Researcher: How does a small helical binder cover a surface where aromatic and aliphatic side chains lie among polar groups that need partners once water is displaced? That is the problem posed by this bacterial cytochrome P460 domain-containing protein.

The target sequence is MRIPIFLCASWISFSGFCSSNASFPDDIENMVRVKQSIIPGRDVVLPESTPTFLQETVKMYNWINNGQGTTINIFVPENKVSAYKTHGPYEDGVTAVAIYEDQDIIFVTEHLAGEPLYGTYDRLGNDISHTHPSFNVSTCNACHNGYRDICRGGTCATPIIDVFKPKK

The starting minibinder is QKKEMTPEELEQFNKDMAKFMKDNLDKLEGGDEGEAYKVYDELYEKMQDFFKKNNLTEDSVKLAQGLFAMALQ

A model of the two together, with the target as the first chain:
Amino acid sequence: MRIPIFLCASWISFSGFCSSNASFPDDIENMVRVKQSIIPGRDVVLPESTPTFLQETVKMYNWINNGQGTTINIFVPENKVSAYKTHGPYEDGVTAVAIYEDQDIIFVTEHLAGEPLYGTYDRLGNDISHTHPSFNVSTCNACHNGYRDICRGGTCATPIIDVFKPKK
Amino acid sequence: QKKEMTPEELEQFNKDMAKFMKDNLDKLEGGDEGEAYKVYDELYEKMQDFFKKNNLTEDSVKLAQGLFAMALQ
């Protein structure tokens, strides 16, 4: 007979204080767009010579927008645009917000003392991180920590290359 | 017998694949489409080897590959 589990609550109640998730920013409407990315839908027409990796990757996006793809827009505070375009580590306040155009999904990355914090929200600011494995903060950490040492210029805030867009 | 990917496995997957892409960045950015496509073919093989080695479910495979591809964009 070992109930009550206040000790369990103690363990998790301070995780936000030691490894806090990013907060939903209250100044989103004042941020500026710095990048736009395309997630292709399943009906995209690919050239016949398209590598198998790219062909299979389109299939991996089918859970997004019922397989119809989306456009992702990345926003940052206007006074942090120049800092965002560096390769990091970033100063505090370099918040990046990725908004899916036709989905109620906003990804937030904050920076605190050179370390990223992540959060996933709907457009009303409700935490939706538990509604899909791709939205979970531990998933965000796992991927971005994986890139940490290999990101272009020493940071993980910038994509390595554009997979589906030709370079000019 | 197949299992879901752990956060540690996902981190290692992304580290391994990002290192491979970095090591081939000159071929990817060099302007020769055929050379870039060879890099993508090799990447796909490395991903499949990782998925087999770790005996991952199809859902974990889709998550890992899809997220890595989005990170490249």
């Amino acid at each position: 007979m070992r109930i009550p589990i206040f000790l369990c609550a103690s363990w998790i109640s301070f995780s936000g204080f030691c490894s806090s998730n990013a907060s939903f920013p209250d100044d989103i409407e004042n941020m500026v767009r710095v990048k736009q990315s395309i997630i292709p839908g399943r009906d995209v027409v690919l050239p016949e010579s398209t590598p198998t990796f790219l062909q299979e990757t389109v299939k991996m996006y089918n859970w997004i927008n019922n397989g119809q793809g989306t456009t992702i827009n990345i926003f940052v505070p206007e006074n942090k645009v120049s800092a965002y375009k560096t390769h990091g580590p970033y100063e505090d306040g370099v918040t990046a917000v990725a908004i899916y155009e036709d989905q109620d999904i906003i990804f937030v990355t904050e920076h605190l003392a050179g370390e990223p914090l992540y959060g996933t929200y709907d457009r009303l600011g409700n935490d939706i991180s538990h509604t899909h494995p791709s939205f979970n903060v531990s998933t965000c950490n796992a991927c971005h920590n994986g890139y940490r040492d290999i990101c272009r210029g020493g940071t993980c805030a910038t994509p390595i290359i554009d997979v589906f867009k030709p370079k000019k | 017998q197949k299992k879901e990917m752990t956060p540690e496995e996902l981190e290692q997957f992304n580290k391994d694949m990002a290192k491979f892409m970095k090591d081939n960045l000159d071929k990817l950015e060099g302007g020769d489409e055929g050379e870039a496509y060879k890099v993508y073919d090799e990447l796909y093989e490395k991903m499949q080897d990782f998925f087999k080695k770790n005996n991952l479910t199809e859902d974990s495979v889709k998550l890992a590959q899809g997220l890595f591809a989005m990170a490249l964009q």

Modeller: All structures and binding outcomes here are computed predictions, and none has been measured. Each design edits the template, meaning the best binder so far.

Researcher: What do L63F and Q65H do in binder helix 3?

Modeller: They are expected to enhance affinity, and both enter the template. F63 keeps leucine's contacts with target P133 and S134 and adds T139. Where Q65 touches only target M60, H65 also meets F53, E56 and T57, hydrogen bonding to T57 and the F53 backbone. Both rings cover more surface, so either could be responsible.

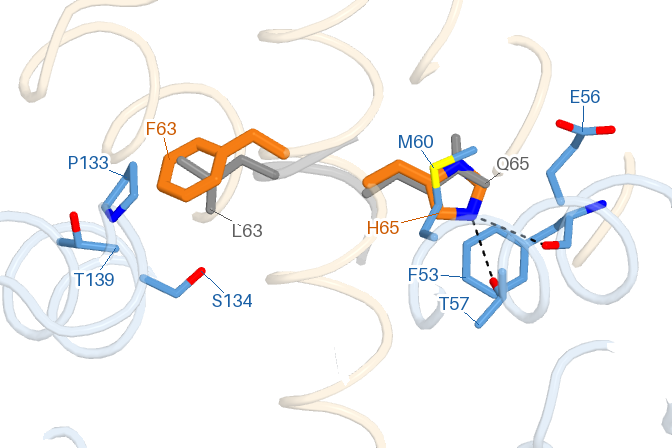
Q65H and L63F near target F53, T57, P133 and T139, with old side chains gray, new ones orange and target residues blue. Throughout, dashed lines are the polar contacts of just the one model drawn; the discussion ignores those that don't recur across predictions.

Researcher: And L72V with Q73V, at the C-terminus?

Modeller: Expected affinity is about the same, so the template stays. V72 trades target F53 and V163 for I160, while V73 loses glutamine's hydrogen bonds to target K35, S37, I38 and Y61. The contacts don't explain why that costs so little.

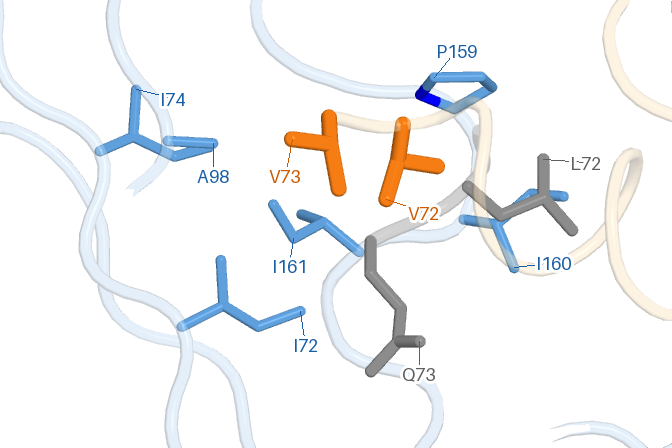
Q73V and L72V near target I72, I160 and I161, with the old binder laid onto the new pose.

Researcher: What about Y44H in helix 2 with M70I in helix 3?

Modeller: This pair is expected to reduce affinity and is dropped. The smaller H44 retains target T52 and F53 but loses E56, while I70 meets target Y61 as methionine does. Shorter reach at either position may matter.

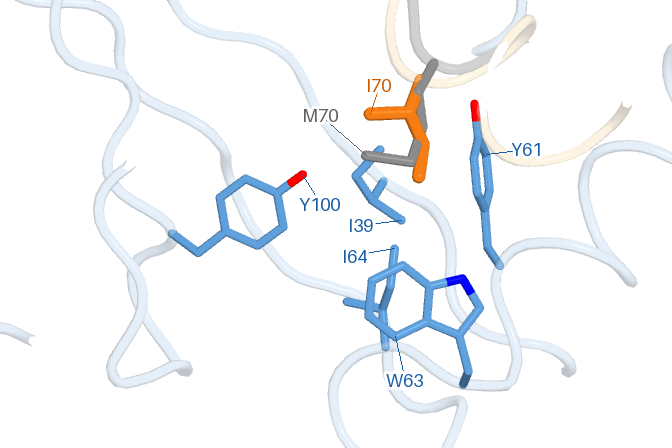
M70I beside target I39, Y61 and I64.

Researcher: How do D59E and H65F fare in helix 3?

Modeller: Affinity is expected to fall. Neither acid at 59 settles against the target. F65 keeps histidine's neighbours, but its ring cannot hydrogen bond to target F53 or T57, a plausible cost. Binder Q73 also loses its bond to target I38.

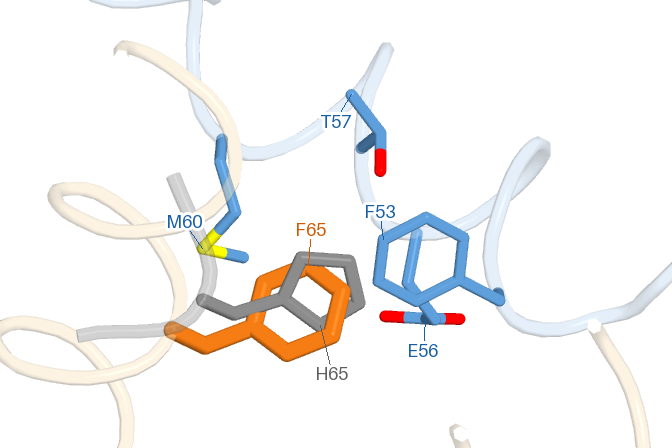
H65F among target F53, E56, T57 and M60.

Researcher: And L25F alone, in helix 1?

Modeller: It is expected to leave affinity essentially unchanged, and is not kept. Phenylalanine gives up leucine's contact with target I160, perhaps offset by a new backbone hydrogen bond between binder L72 and target I161.

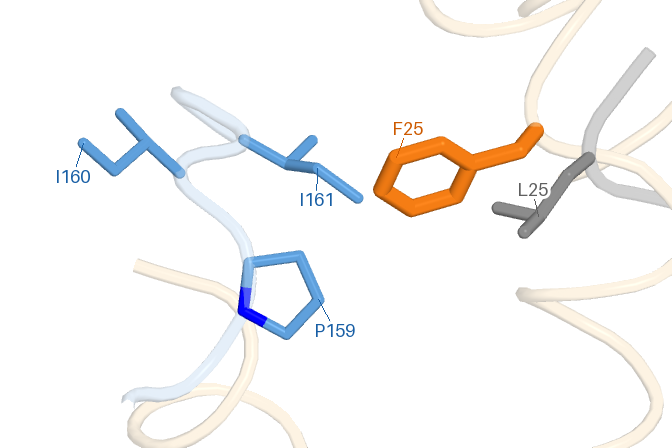
L25F near target P159, I160 and I161.

Researcher: What of L28D in helix 1 with L72M in helix 3?

Modeller: Little change in affinity is expected, and the template stands. The charged D28 leaves target I161, and M72 exchanges target F53, I161 and V163 for I160. This hydrophobic patch seems to tolerate rearrangement.

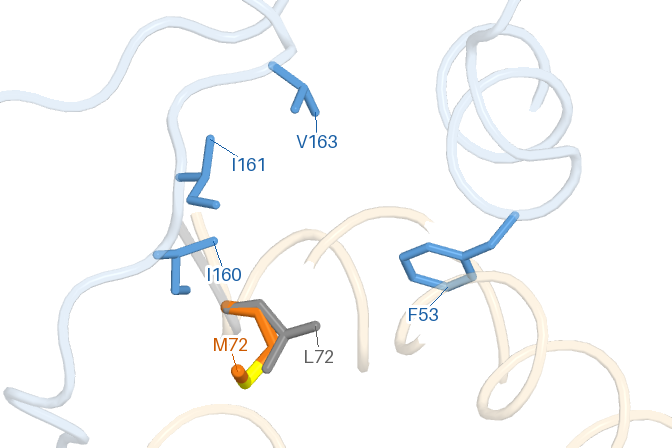
L72M near target F53, I160, I161 and V163.

Researcher: How about A18I in helix 1 with K62L in helix 3?

Modeller: Together they are expected to reduce affinity. L62 still meets target M60, but I18 touches target G146 instead of Y147, which binder F68 also loses. Isoleucine branches close to the backbone and may fit awkwardly, though its effect is not isolated.

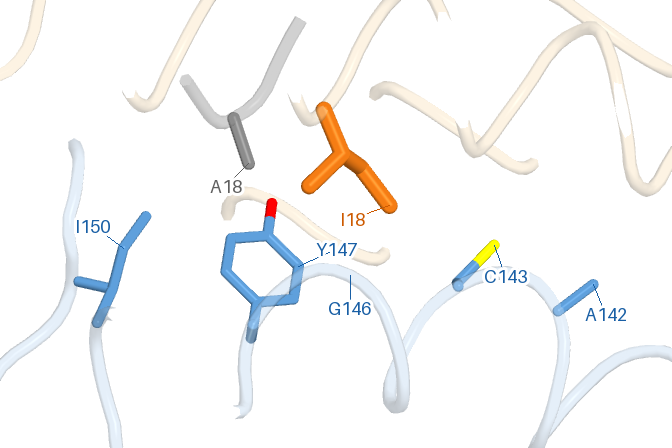
A18I beside target G146, Y147 and I150.

Researcher: What does H65Y do by itself?

Modeller: It is expected to reduce affinity. Tyrosine preserves histidine's packing and hydrogen bonds, so local contacts don't explain it. Binder Q73 loses backbone bonds to target K35 and S37, suggesting that the longer side chain shifts the helix.

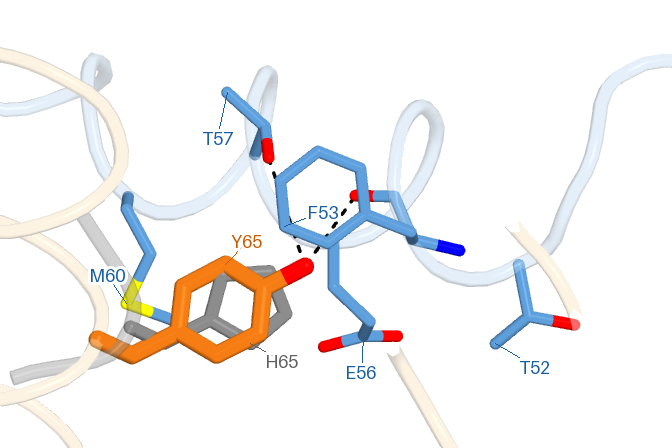
H65Y among target F53, E56, T57 and M60.

Researcher: And K22H in helix 1 with L43F in helix 2?

Modeller: Predicted affinity holds roughly steady, and neither is kept. H22 stays against target I150 but loses lysine's hydrogen bond to the D149 backbone. F43, still hydrophobic, rests on target F53 as leucine does.

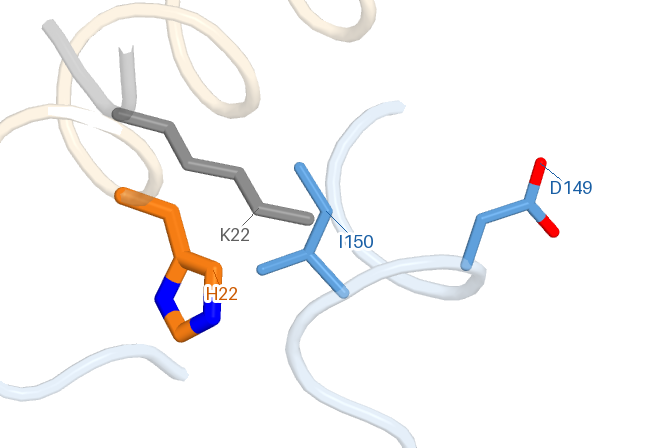
K22H beside target D149 and I150.

Researcher: What happens with L43W and, in helix 3, A69L?

Modeller: That design is expected to reduce affinity sharply. In the template, L43 meets target F53 and A69 lies against target T57. The edited binder cannot be placed reliably, so its contacts are unknown. Crowding by either larger side chain is a reasonable guess.

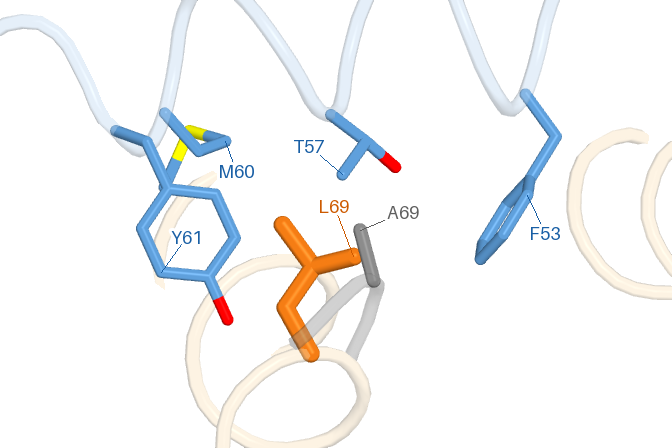
A69L with target F53, T57, M60 and Y61.

Researcher: What about M21V in helix 1 with L67N in helix 3?

Modeller: These are expected to enhance affinity, and both join the template. M21 only grazes target I160 and I161, whereas V21 sits against I150. The polar N67 gives up leucine's packing on target T139 and C143, merely brushing S134 and C143. Binder L72 gains backbone hydrogen bonds with target I160 and I161, so the benefit may come from the binder settling differently.

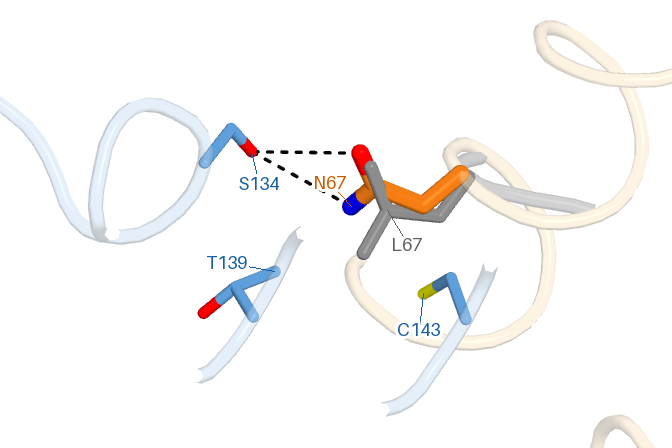
L67N near target S134, T139 and C143.

Researcher: And L43I with F63R?

Modeller: A large reduction in affinity is expected. I43 still touches target F53, but R63 abandons the target P133, S134 and T139 surface. A flexible, charged side chain is probably a poor substitute for a flat ring there, although L43I may contribute.

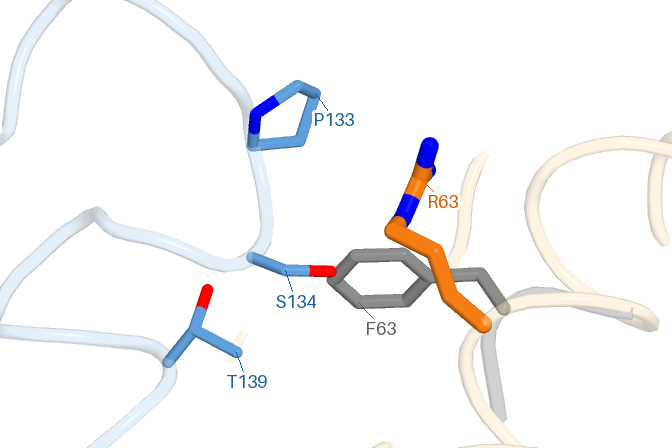
F63R near target P133, S134 and T139.

Researcher: How does D41V in helix 2 do with L72W?

Modeller: The combination is expected to reduce affinity. Position 41 goes from glancing contact to no lasting contact. W72 reaches target I150 but loses I161 and leucine's backbone hydrogen bonds, possibly because its bulk displaces the chain.

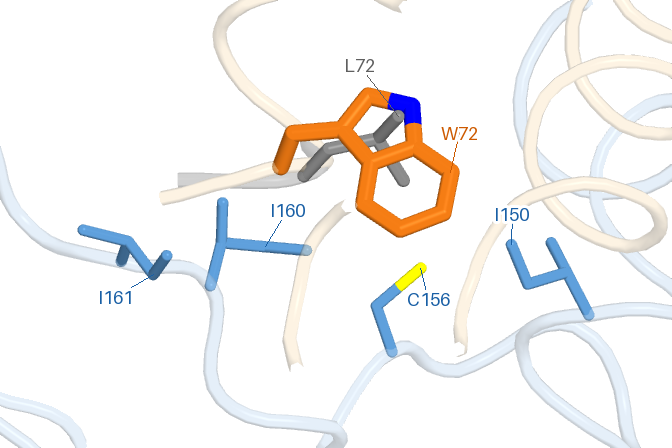
L72W near target I150, C156, I160 and I161.

Researcher: What does A18M do alone?

Modeller: It is expected to enhance affinity and is carried forward. Methionine keeps alanine's contact with target Y147 and extends to I150, C151 and C156. Its flexible, unbranched chain appears to reach hydrophobic surface that neither alanine nor isoleucine covers.

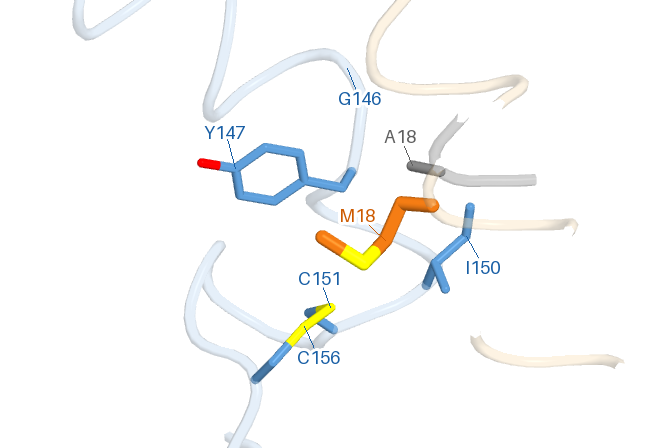
A18M among target Y147, I150, C151 and C156.

Researcher: And Y44H with S60W, in helices 2 and 3?

Modeller: Lower affinity is expected. Binder position 60 makes no lasting contact either way, while H44 again loses target E56. Seeing this with different accompanying edits strengthens the case for tyrosine without proving it.

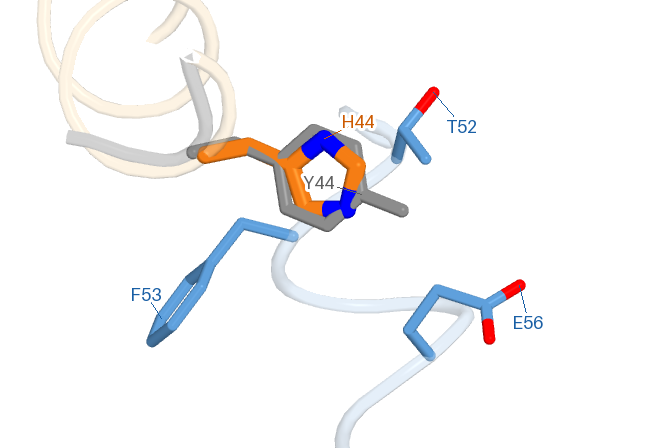
Y44H beside target T52, F53 and E56.

Researcher: What about E11D in helix 1 with D59E?

Modeller: They are expected to reduce affinity. Position 59 remains disengaged. E11 lies against target A142 and N145, which the shorter aspartate scarcely reaches. With charge unchanged, length is the likelier issue.

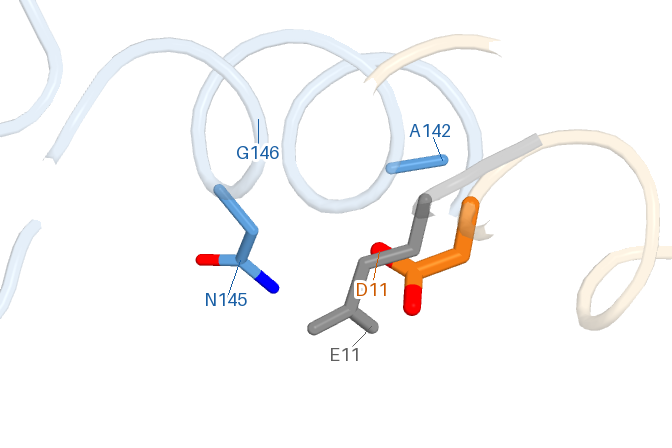
E11D near target A142, N145 and G146.

Researcher: How do P7L and K19Q fare in helix 1?

Modeller: The pair is expected to enhance affinity, and both are kept. Proline only skims target A142, while leucine nestles against S138 and A142 and generally suits a helix better. Q19 touches target I150 as lysine does. The contacts point to L7, but removing lysine's charge could also matter.

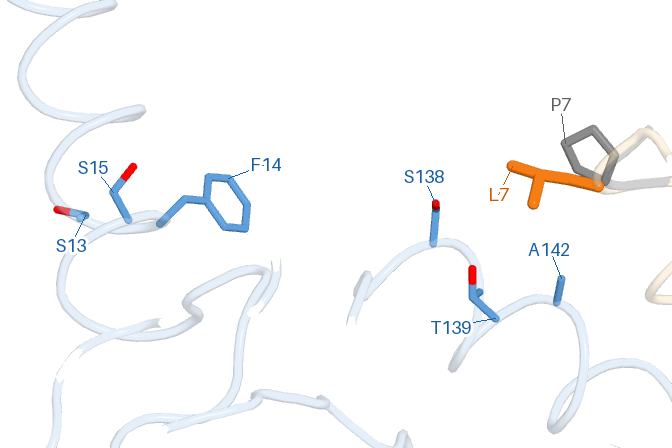
P7L near target S138, T139 and A142.

Researcher: Which design is best overall?

Modeller: The one carrying P7L, A18M, K19Q, M21V, L63F, Q65H and L67N, which together are expected to enhance affinity greatly over the start. Its interface is confidently predicted, and N67 now hydrogen bonds to target S134.

Its sequence is QKKEMTLEELEQFNKDMMQFVKDNLDKLEGGDEGEAYKVYDELYEKMQDFFKKNNLTEDSVKFAHGNFAMALQ

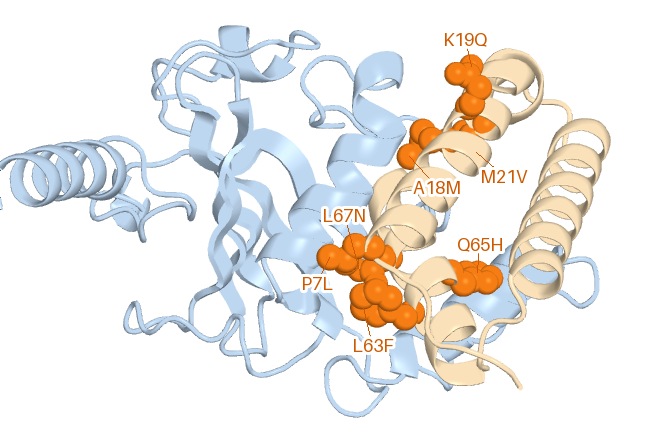
The whole complex, with the target pale blue, the binder pale orange and side chains that differ from the start as orange spheres.

Researcher: So what does this target want from a binder?

Modeller: The predictions favor hydrophobic coverage with well-placed polar partners. Helix 1 follows the target from S138 to I150, favoring flexible methionine at binder position 18 and probably leucine at 7 and glutamate's length at 11. In helix 2, binder Y40, L43, Y44 and M47 gather around target F53. Helix 3 appears to need an aromatic ring at 63 and a compact, hydrogen-bonding histidine at 65, while binder M70 covers target Y61.

Binder positions 25, 28 and 73 seem more forgiving. The predictions argue against tyrosine at 65 and, less certainly because the edits are paired, against phenylalanine at 65, arginine at 63, isoleucine at 18, histidine at 44, tryptophan at 72, and enlarging 43 and 69 together.